# Fitting a minibinder to a Haemophilus transcriptional activator

How does a small helical protein hold a surface that is both oily and charged? The site on this target, a DNA-binding transcriptional activator from Haemophilus, mixes aromatic rings with polar and charged side chains. A binder must cover the rings without stranding polar groups that would otherwise be in water. The structures and outcomes here are all computed, not measured, with binding judged from modelled interfaces.

The target sequence, possibly one domain of the protein: MSNKTKDLGSFFQTRKHINATAKRHIAQKALDLLYENAVIGLDASSTSWYFAYLMPNIPCTVVTNSMFNINALVNKSNVKTIVTGGVYSAKYEAFYGPLSEYLLQRLHINFSVFSCSGIDKNGNIWESNELNASLKRKMMEASERAYLLIDSSKFEKTSLIQLADLSKINTHFF

The starting 64-residue binder: MSEATLKELAEYLAELGMGEEDVADAVEALKDAGPNQAYQFVRGAAFFQDLDVDLDKVKEIVNQ

Here is the predicted structure of the unmutated complex.
Amino acid sequence: MSNKTKDLGSFFQTRKHINATAKRHIAQKALDLLYENAVIGLDASSTSWYFAYLMPNIPCTVVTNSMFNINALVNKSNVKTIVTGGVYSAKYEAFYGPLSEYLLQRLHINFSVFSCSGIDKNGNIWESNELNASLKRKMMEASERAYLLIDSSKFEKTSLIQLADLSKINTHFF
Amino acid sequence: MSEATLKELAEYLAELGMGEEDVADAVEALKDAGPNQAYQFVRGAAFFQDLDVDLDKVKEIVNQ
């Protein structure tokens, strides 16, 4: 019999770190969505941050509310970054509120990339806080296509706020 | 960045509790990065993984 019991602590650490690696891998797959002159929406999730960091320096436009995404893109001279502005949240290092959402409503986004807190068995997509949920809905509404990037840790999970259901999502990556 | 600097950064990230695969991915992503790019990557990775990073130490490492 394996040393399964002796490795319980290691197993827990391994699962935690696999989720971080999974987010990078999922973002890398989503890079195939890129094309020149696309207008791309990125939320303030870790998976969208990996997308911003990994994307090549091609002519395109990124719309985001996340300071981390801005910092990931600042040295990519061919990428035009539109920052939503709005009320800054130090907790998320991102912008939220009606002014952010007003800007999004006036933009035409070719596709958006976002994550969530969970997806349940019925295909409902959940979010843990109202600020992210409201901003993500507006970004999805401004987008021709919405792509959900999730890892297996999100399966069969619910949270505080029902964001949308899978019928509103054009494709999902896992 | 130099291989010595990347090794020192990788060791620090591992001490913080970053997983071995994530550290290896960070090293590969940063091998051609300048000091500011490396700093911003580490800051982002630490934030999203909830690591208690000393950013002044990161600045010292990446600016060697």

The binder meets the target mainly through its second and third helices. Each trial makes one or more replacements in the baseline, the best design so far.

## Phe47Tyr

What happens with Phe47Tyr, in the binder's third helix? Predicted affinity is about the same, so Phe stays. Phe47 rests against the target's Phe68 and Tyr92. Tyrosine keeps the Phe68 contact and trades Tyr92 for a hydrogen bond to the backbone of Lys91, apparently an even exchange.

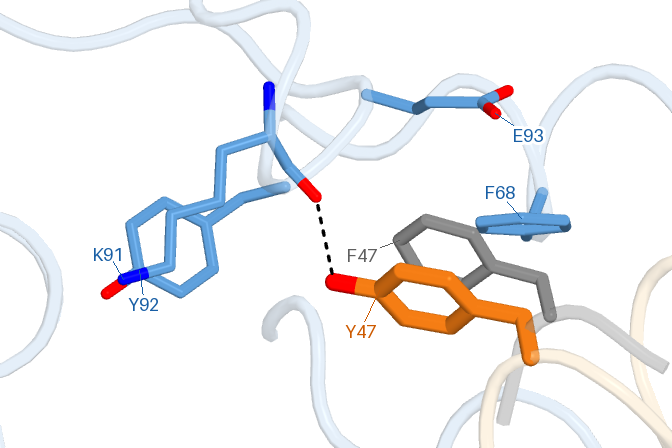
Phe47Tyr near target Phe68, Lys91 and Tyr92, with the old side chain gray, the new one orange and target residues blue. Only one of the repeated predictions is pictured each time, with dashes for its possible hydrogen bonds; the text follows the consensus of the predictions, so the two can differ.

## Arg43Glu

How does Arg43Glu, a charge reversal one turn away, fare? It is expected to leave affinity essentially unchanged and is not kept. The salt bridge to target Glu93 goes, but glutamate still touches Phe68. Elsewhere, binder Gln40 lets go of Asn71 while other contacts form, so the bridge seems dispensable or compensated.

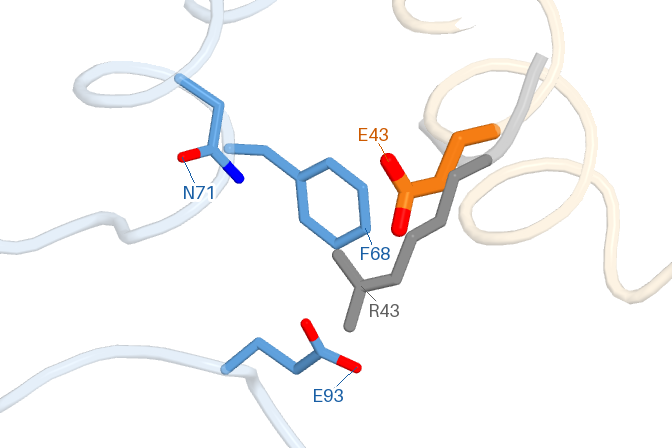
Arg43Glu with target Phe68, Asn71 and Glu93.

## Arg43Lys and Phe47Lys

What comes of combining Arg43Lys and Phe47Lys? Predicted affinity falls, and the pair is dropped. Both original residues lie against target Phe68, which flexible, charged lysines may cover poorly. The model cannot place this variant reliably, so its new contacts are unknown.

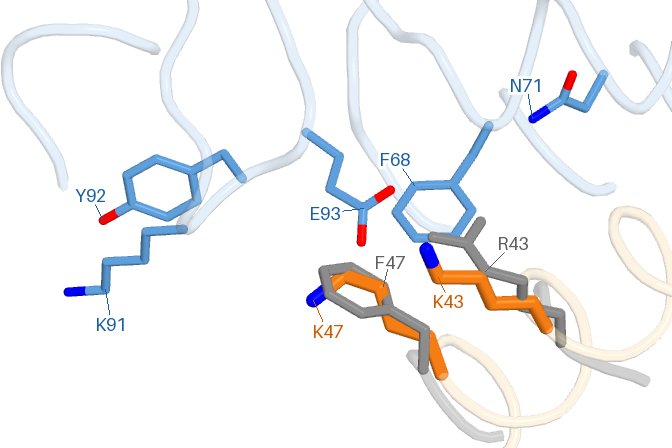
Arg43Lys and Phe47Lys with target Phe68, Tyr92 and Glu93.

## Asp25Ser

What does Asp25Ser do in the second helix? It is expected to enhance affinity greatly, and it becomes the baseline. Asp25 forms a salt bridge with target Arg24. Serine still touches that arginine, while binder Asp22 takes over the bridge and settles against Thr21. Removing a competing carboxylate may let Asp22 sit better.

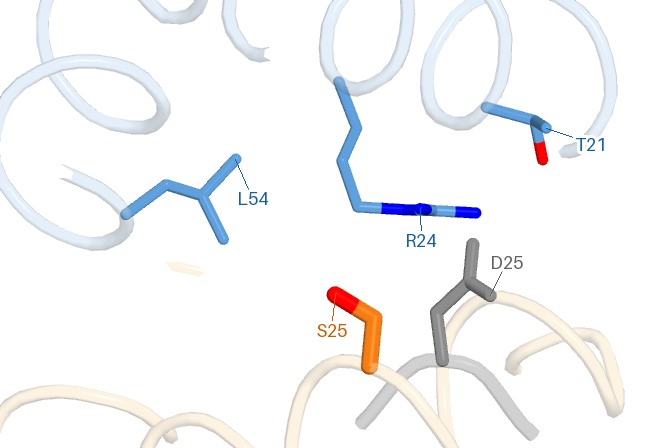
Asp25Ser with target Thr21, Arg24 and Leu54.

## Gln37Leu and Gly44Tyr

How do Gln37Leu and Gly44Tyr, both in the third helix, work out? Predicted affinity drops sharply, with no dependable binding arrangement, and neither is kept. Leucine cannot make Gln37's hydrogen bond to target Asn75. Gly44 just grazes Trp49 and Phe68, where a tyrosine may not fit. Either replacement could be responsible.

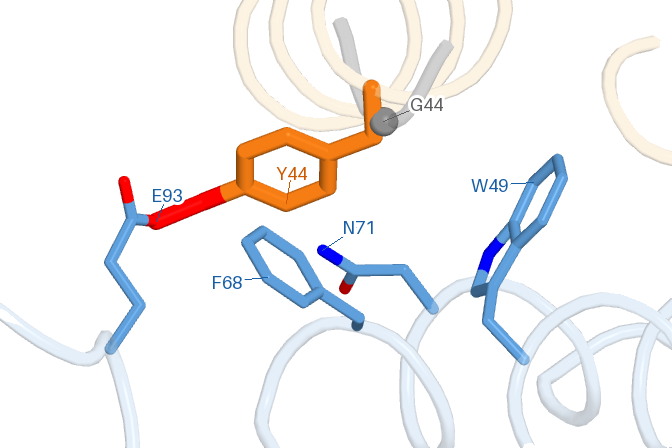
Gly44Tyr with target Trp49, Phe68 and Asn71.

## Arg43Glu and Ala45Val

What if Arg43Glu is paired with Ala45Val? The pair is expected to reduce affinity greatly and is set aside. Glu43 again gives up the Glu93 bridge, and valine presses on target Trp49, which alanine only brushes. The binder shifts, and its Glu21 loses Arg24 and His25. Since Arg43Glu alone is neutral in the starting design, crowding by valine is the likelier cause.

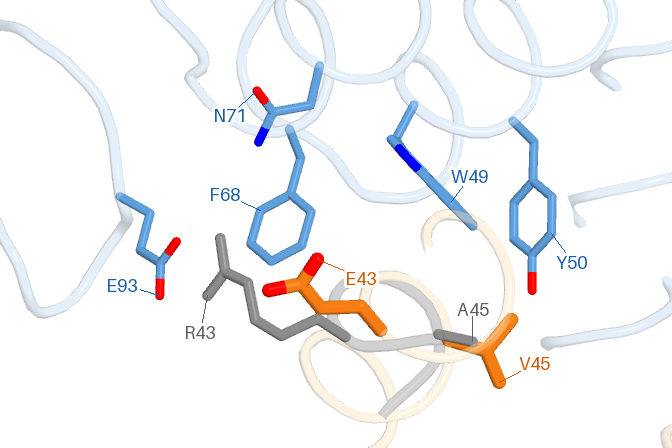
Arg43Glu and Ala45Val with target Trp49, Phe68 and Glu93.

## Phe47Lys

How does Phe47Lys do by itself? Predicted affinity falls, so Phe remains. Lysine loses target Tyr92, keeps Phe68 and hydrogen-bonds to the Lys91 backbone, just as tyrosine does. The contacts alone cannot explain the different outcomes, but a ring probably covers Phe68 better than a thin, charged chain.

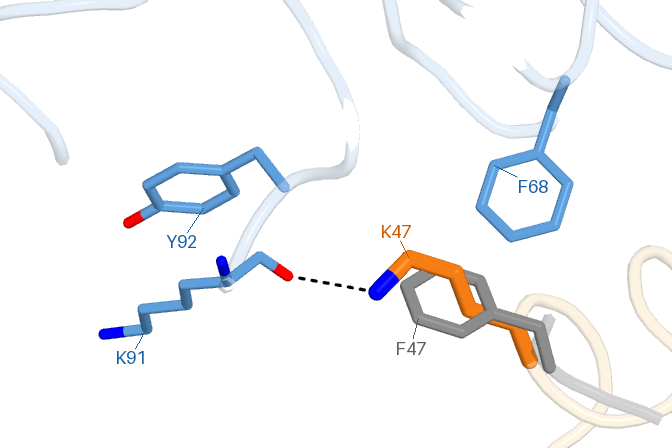
Phe47Lys with target Phe68, Lys91 and Tyr92.

## Phe47Met and Phe48Met

What is the effect of Phe47Met with Phe48Met? A steep fall in predicted affinity rules the pair out, and the binder's placement becomes uncertain. Phe47 covers target Phe68 and Tyr92, while Phe48 nestles among Ser45, Ser46, Trp49 and Phe68. Methionine is hydrophobic too, so the flat, rigid shape of one or both rings may be what counts.

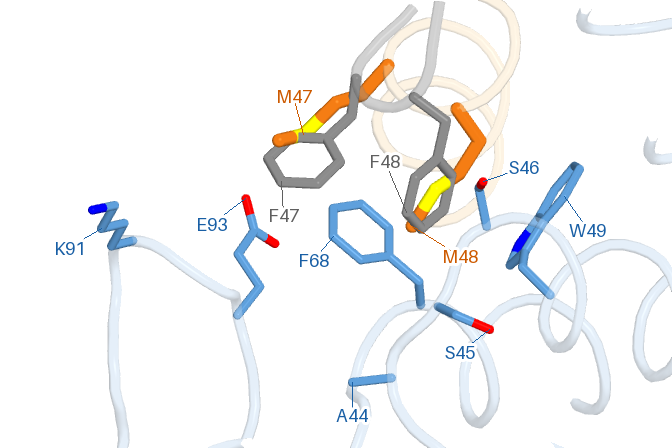
Phe47Met and Phe48Met with target Ser45, Ser46, Trp49 and Phe68.

## Ser25Ala

Where does Ser25Ala lead? Predicted affinity holds roughly steady, and Ser stays. Alanine touches target Arg24 as serine does, though hydrogen bonds to His17 and Asn75 lapse elsewhere. The earlier gain therefore seems to come from removing aspartate, with little owed to serine's hydroxyl.

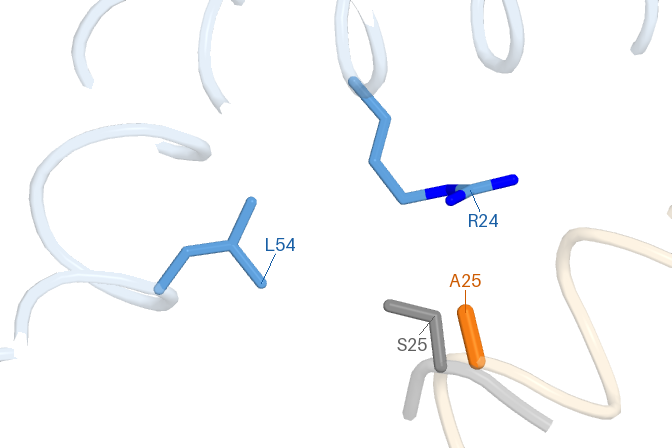
Ser25Ala with target Arg24 and Leu54.

## Leu30Phe and Phe41Pro

What follows from Leu30Phe in the second helix and Phe41Pro in the third? Together they are expected to reduce affinity severely, and both are discarded. Position 30 loses its hold on target Tyr53, and position 41 keeps Tyr53 but loses Trp49. Binder Asp22 moves from the Thr21 side chain to Tyr50. Proline may also distort the helix, though its share is not isolated.

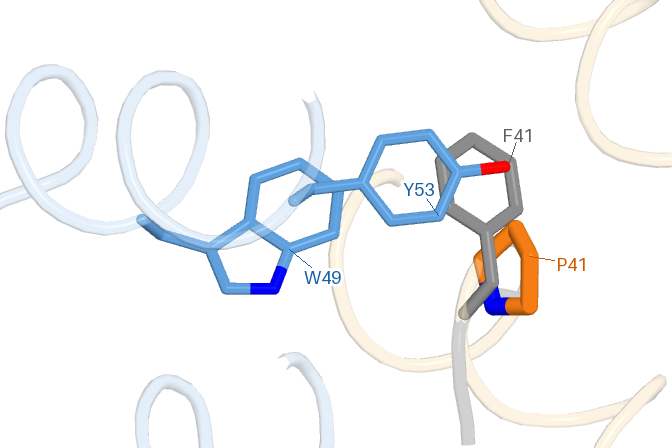
Phe41Pro with target Trp49 and Tyr53.

## Asp22Glu and Phe48Asn

How does the binder respond to Asp22Glu and Phe48Asn? Predicted affinity plunges, no clear docking emerges, and the baseline stands. Glutamate's extra length could upset Asp22's bonds to target Thr21 and Arg24. Asparagine puts a small polar group where a ring meets Trp49 and Phe68. Both may contribute.

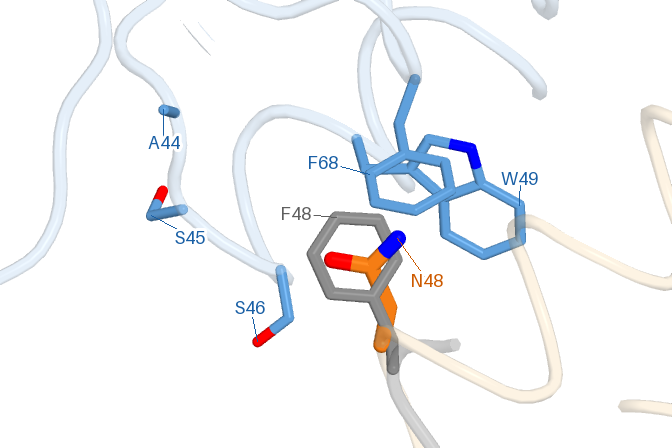
Phe48Asn with target Ser45, Ser46, Trp49 and Phe68.

## Arg43Lys

What about Arg43Lys alone? It is expected to reduce affinity, so Arg stays. Lysine preserves the salt bridge to target Glu93 but loses Phe68. Glutamate does the reverse and is tolerated alone, which suggests that contact with the ring matters more than charge here.

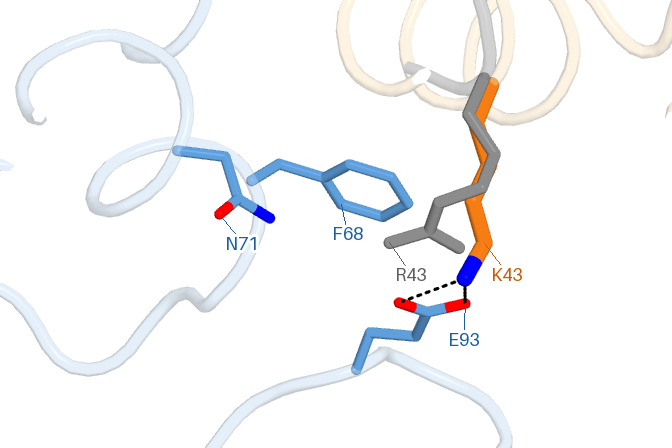
Arg43Lys with target Phe68, Asn71 and Glu93.

## Phe48Thr

What does Phe48Thr bring? Predicted affinity falls a long way, the model finds no convincing position for the binder, and Thr is rejected. Short, branched threonine probably cannot fill the space among target Ser45, Ser46, Trp49 and Phe68. This lone replacement shows how much the modelled interface depends on position 48.

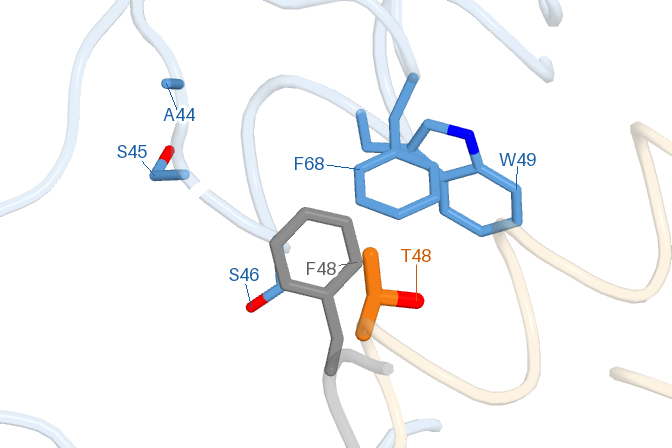
Phe48Thr with target Ser45, Ser46, Trp49 and Phe68.

## Phe48Tyr and Gln49Phe

How do Phe48Tyr and Gln49Phe fare together? Predicted affinity rises, and the pair joins Ser25 in the baseline. Tyr48 keeps all of phenylalanine's partners. Gln49 touches target Ala20 and hydrogen-bonds to Tyr50, whereas Phe49 spreads across Ala20, Lys23, Ser46 and Tyr50. Binder Gln37 also gains Val74 and hydrogen bonds to the backbones of Asn71 and Ala72. Broader packing plausibly helps, but neither replacement is tested alone.

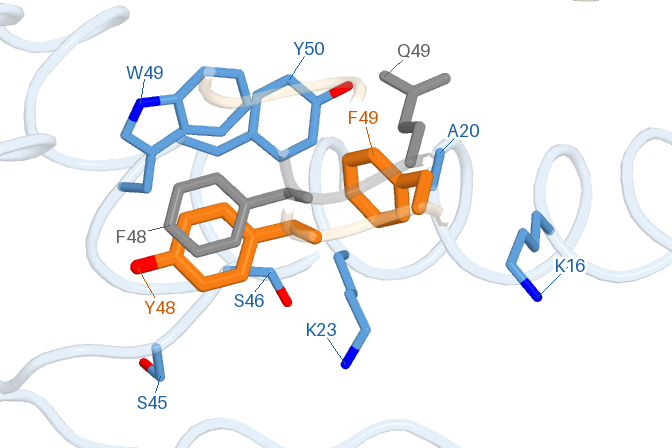
Phe48Tyr and Gln49Phe with target Ala20, Lys23, Ser46, Trp49 and Tyr50.

## Gly19Ser and Gly44Ser

What happens with Gly19Ser, in a loop, and Gly44Ser? The two are expected to reduce affinity greatly and are not kept. Position 19 goes from skimming target His17 to skimming Thr21. Ser44 sits against Trp49 and Phe68, while binder Arg43 loses Phe68 and Phe41 loses its backbone bond to Tyr53. Even serine may wedge the helix away, although the loop could also suffer.

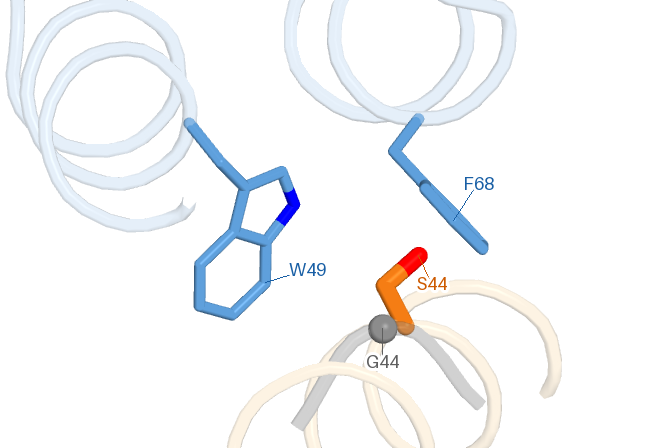
Gly44Ser with target Trp49 and Phe68.

## Gly44Ser and Tyr48Met

And Gly44Ser with Tyr48Met? Predicted affinity is far lower, leaving the baseline in place. Ser44 again meets target Trp49 and Phe68, and Met48 keeps tyrosine's partners except Ser45. Binder Gln37 loses its bonds to Asn71 and Ala72 and its contact with Val74, suggesting that the helix sits differently.

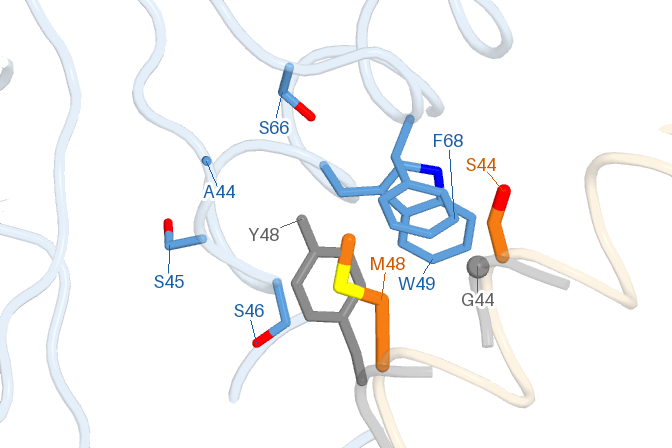
Gly44Ser and Tyr48Met with target Ser45, Ser46, Trp49 and Phe68.

## Tyr48Met and Glu60Lys

What results from Tyr48Met with Glu60Lys, in the fourth helix? Predicted affinity falls heavily, and neither is kept. Met48 again misses target Ser45, and binder Gln37 loses the same contacts. Position 60 has no lasting contact with the target before or after, so the missing ring is the likelier cause, though a charge effect remains possible.

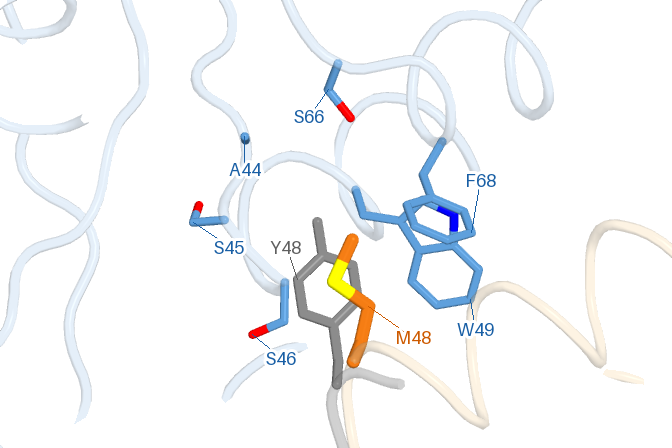
Tyr48Met with target Ser45, Ser46, Trp49 and Phe68.

## What this target wants

The best design carries Asp25Ser, Phe48Tyr and Gln49Phe. Its interface is modelled with confidence, and its predicted affinity is far above that of the start.

Its sequence: MSEATLKELAEYLAELGMGEEDVASAVEALKDAGPNQAYQFVRGAAFYFDLDVDLDKVKEIVNQ

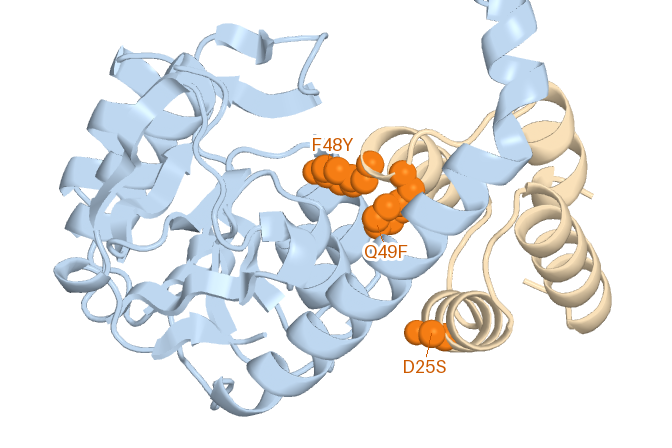
The final complex, with the target pale blue, the binder pale orange and side chains that differ from the start as orange spheres.

The predictions favor an aromatic face on the binder's third helix. Position 48 needs a ring, Phe or Tyr, against target Trp49 and Phe68, and position 47 prefers one beside Phe68. Phe41 covers Trp49 and Tyr53, and Phe49, favored together with Tyr48, extends the patch to Tyr50. At 43, a side chain that touches Phe68 seems more useful than charge pairing alone.

Around that face, the models favor polar anchors: binder Asp22 at target Thr21 and Arg24, Glu21 at Arg24 and His25, and Gln37 at Asn75 and the nearby backbone. Position 25 does best small and neutral, as Ser or Ala.

The predictions argue against Asp at 25, Lys at 43 or 47, and non-aromatic residues at 48. Less firmly, since these changes appear only in pairs, they also discourage proline at 41 and anything larger than Gly44 or Ala45, where the helix runs close to the target's rings.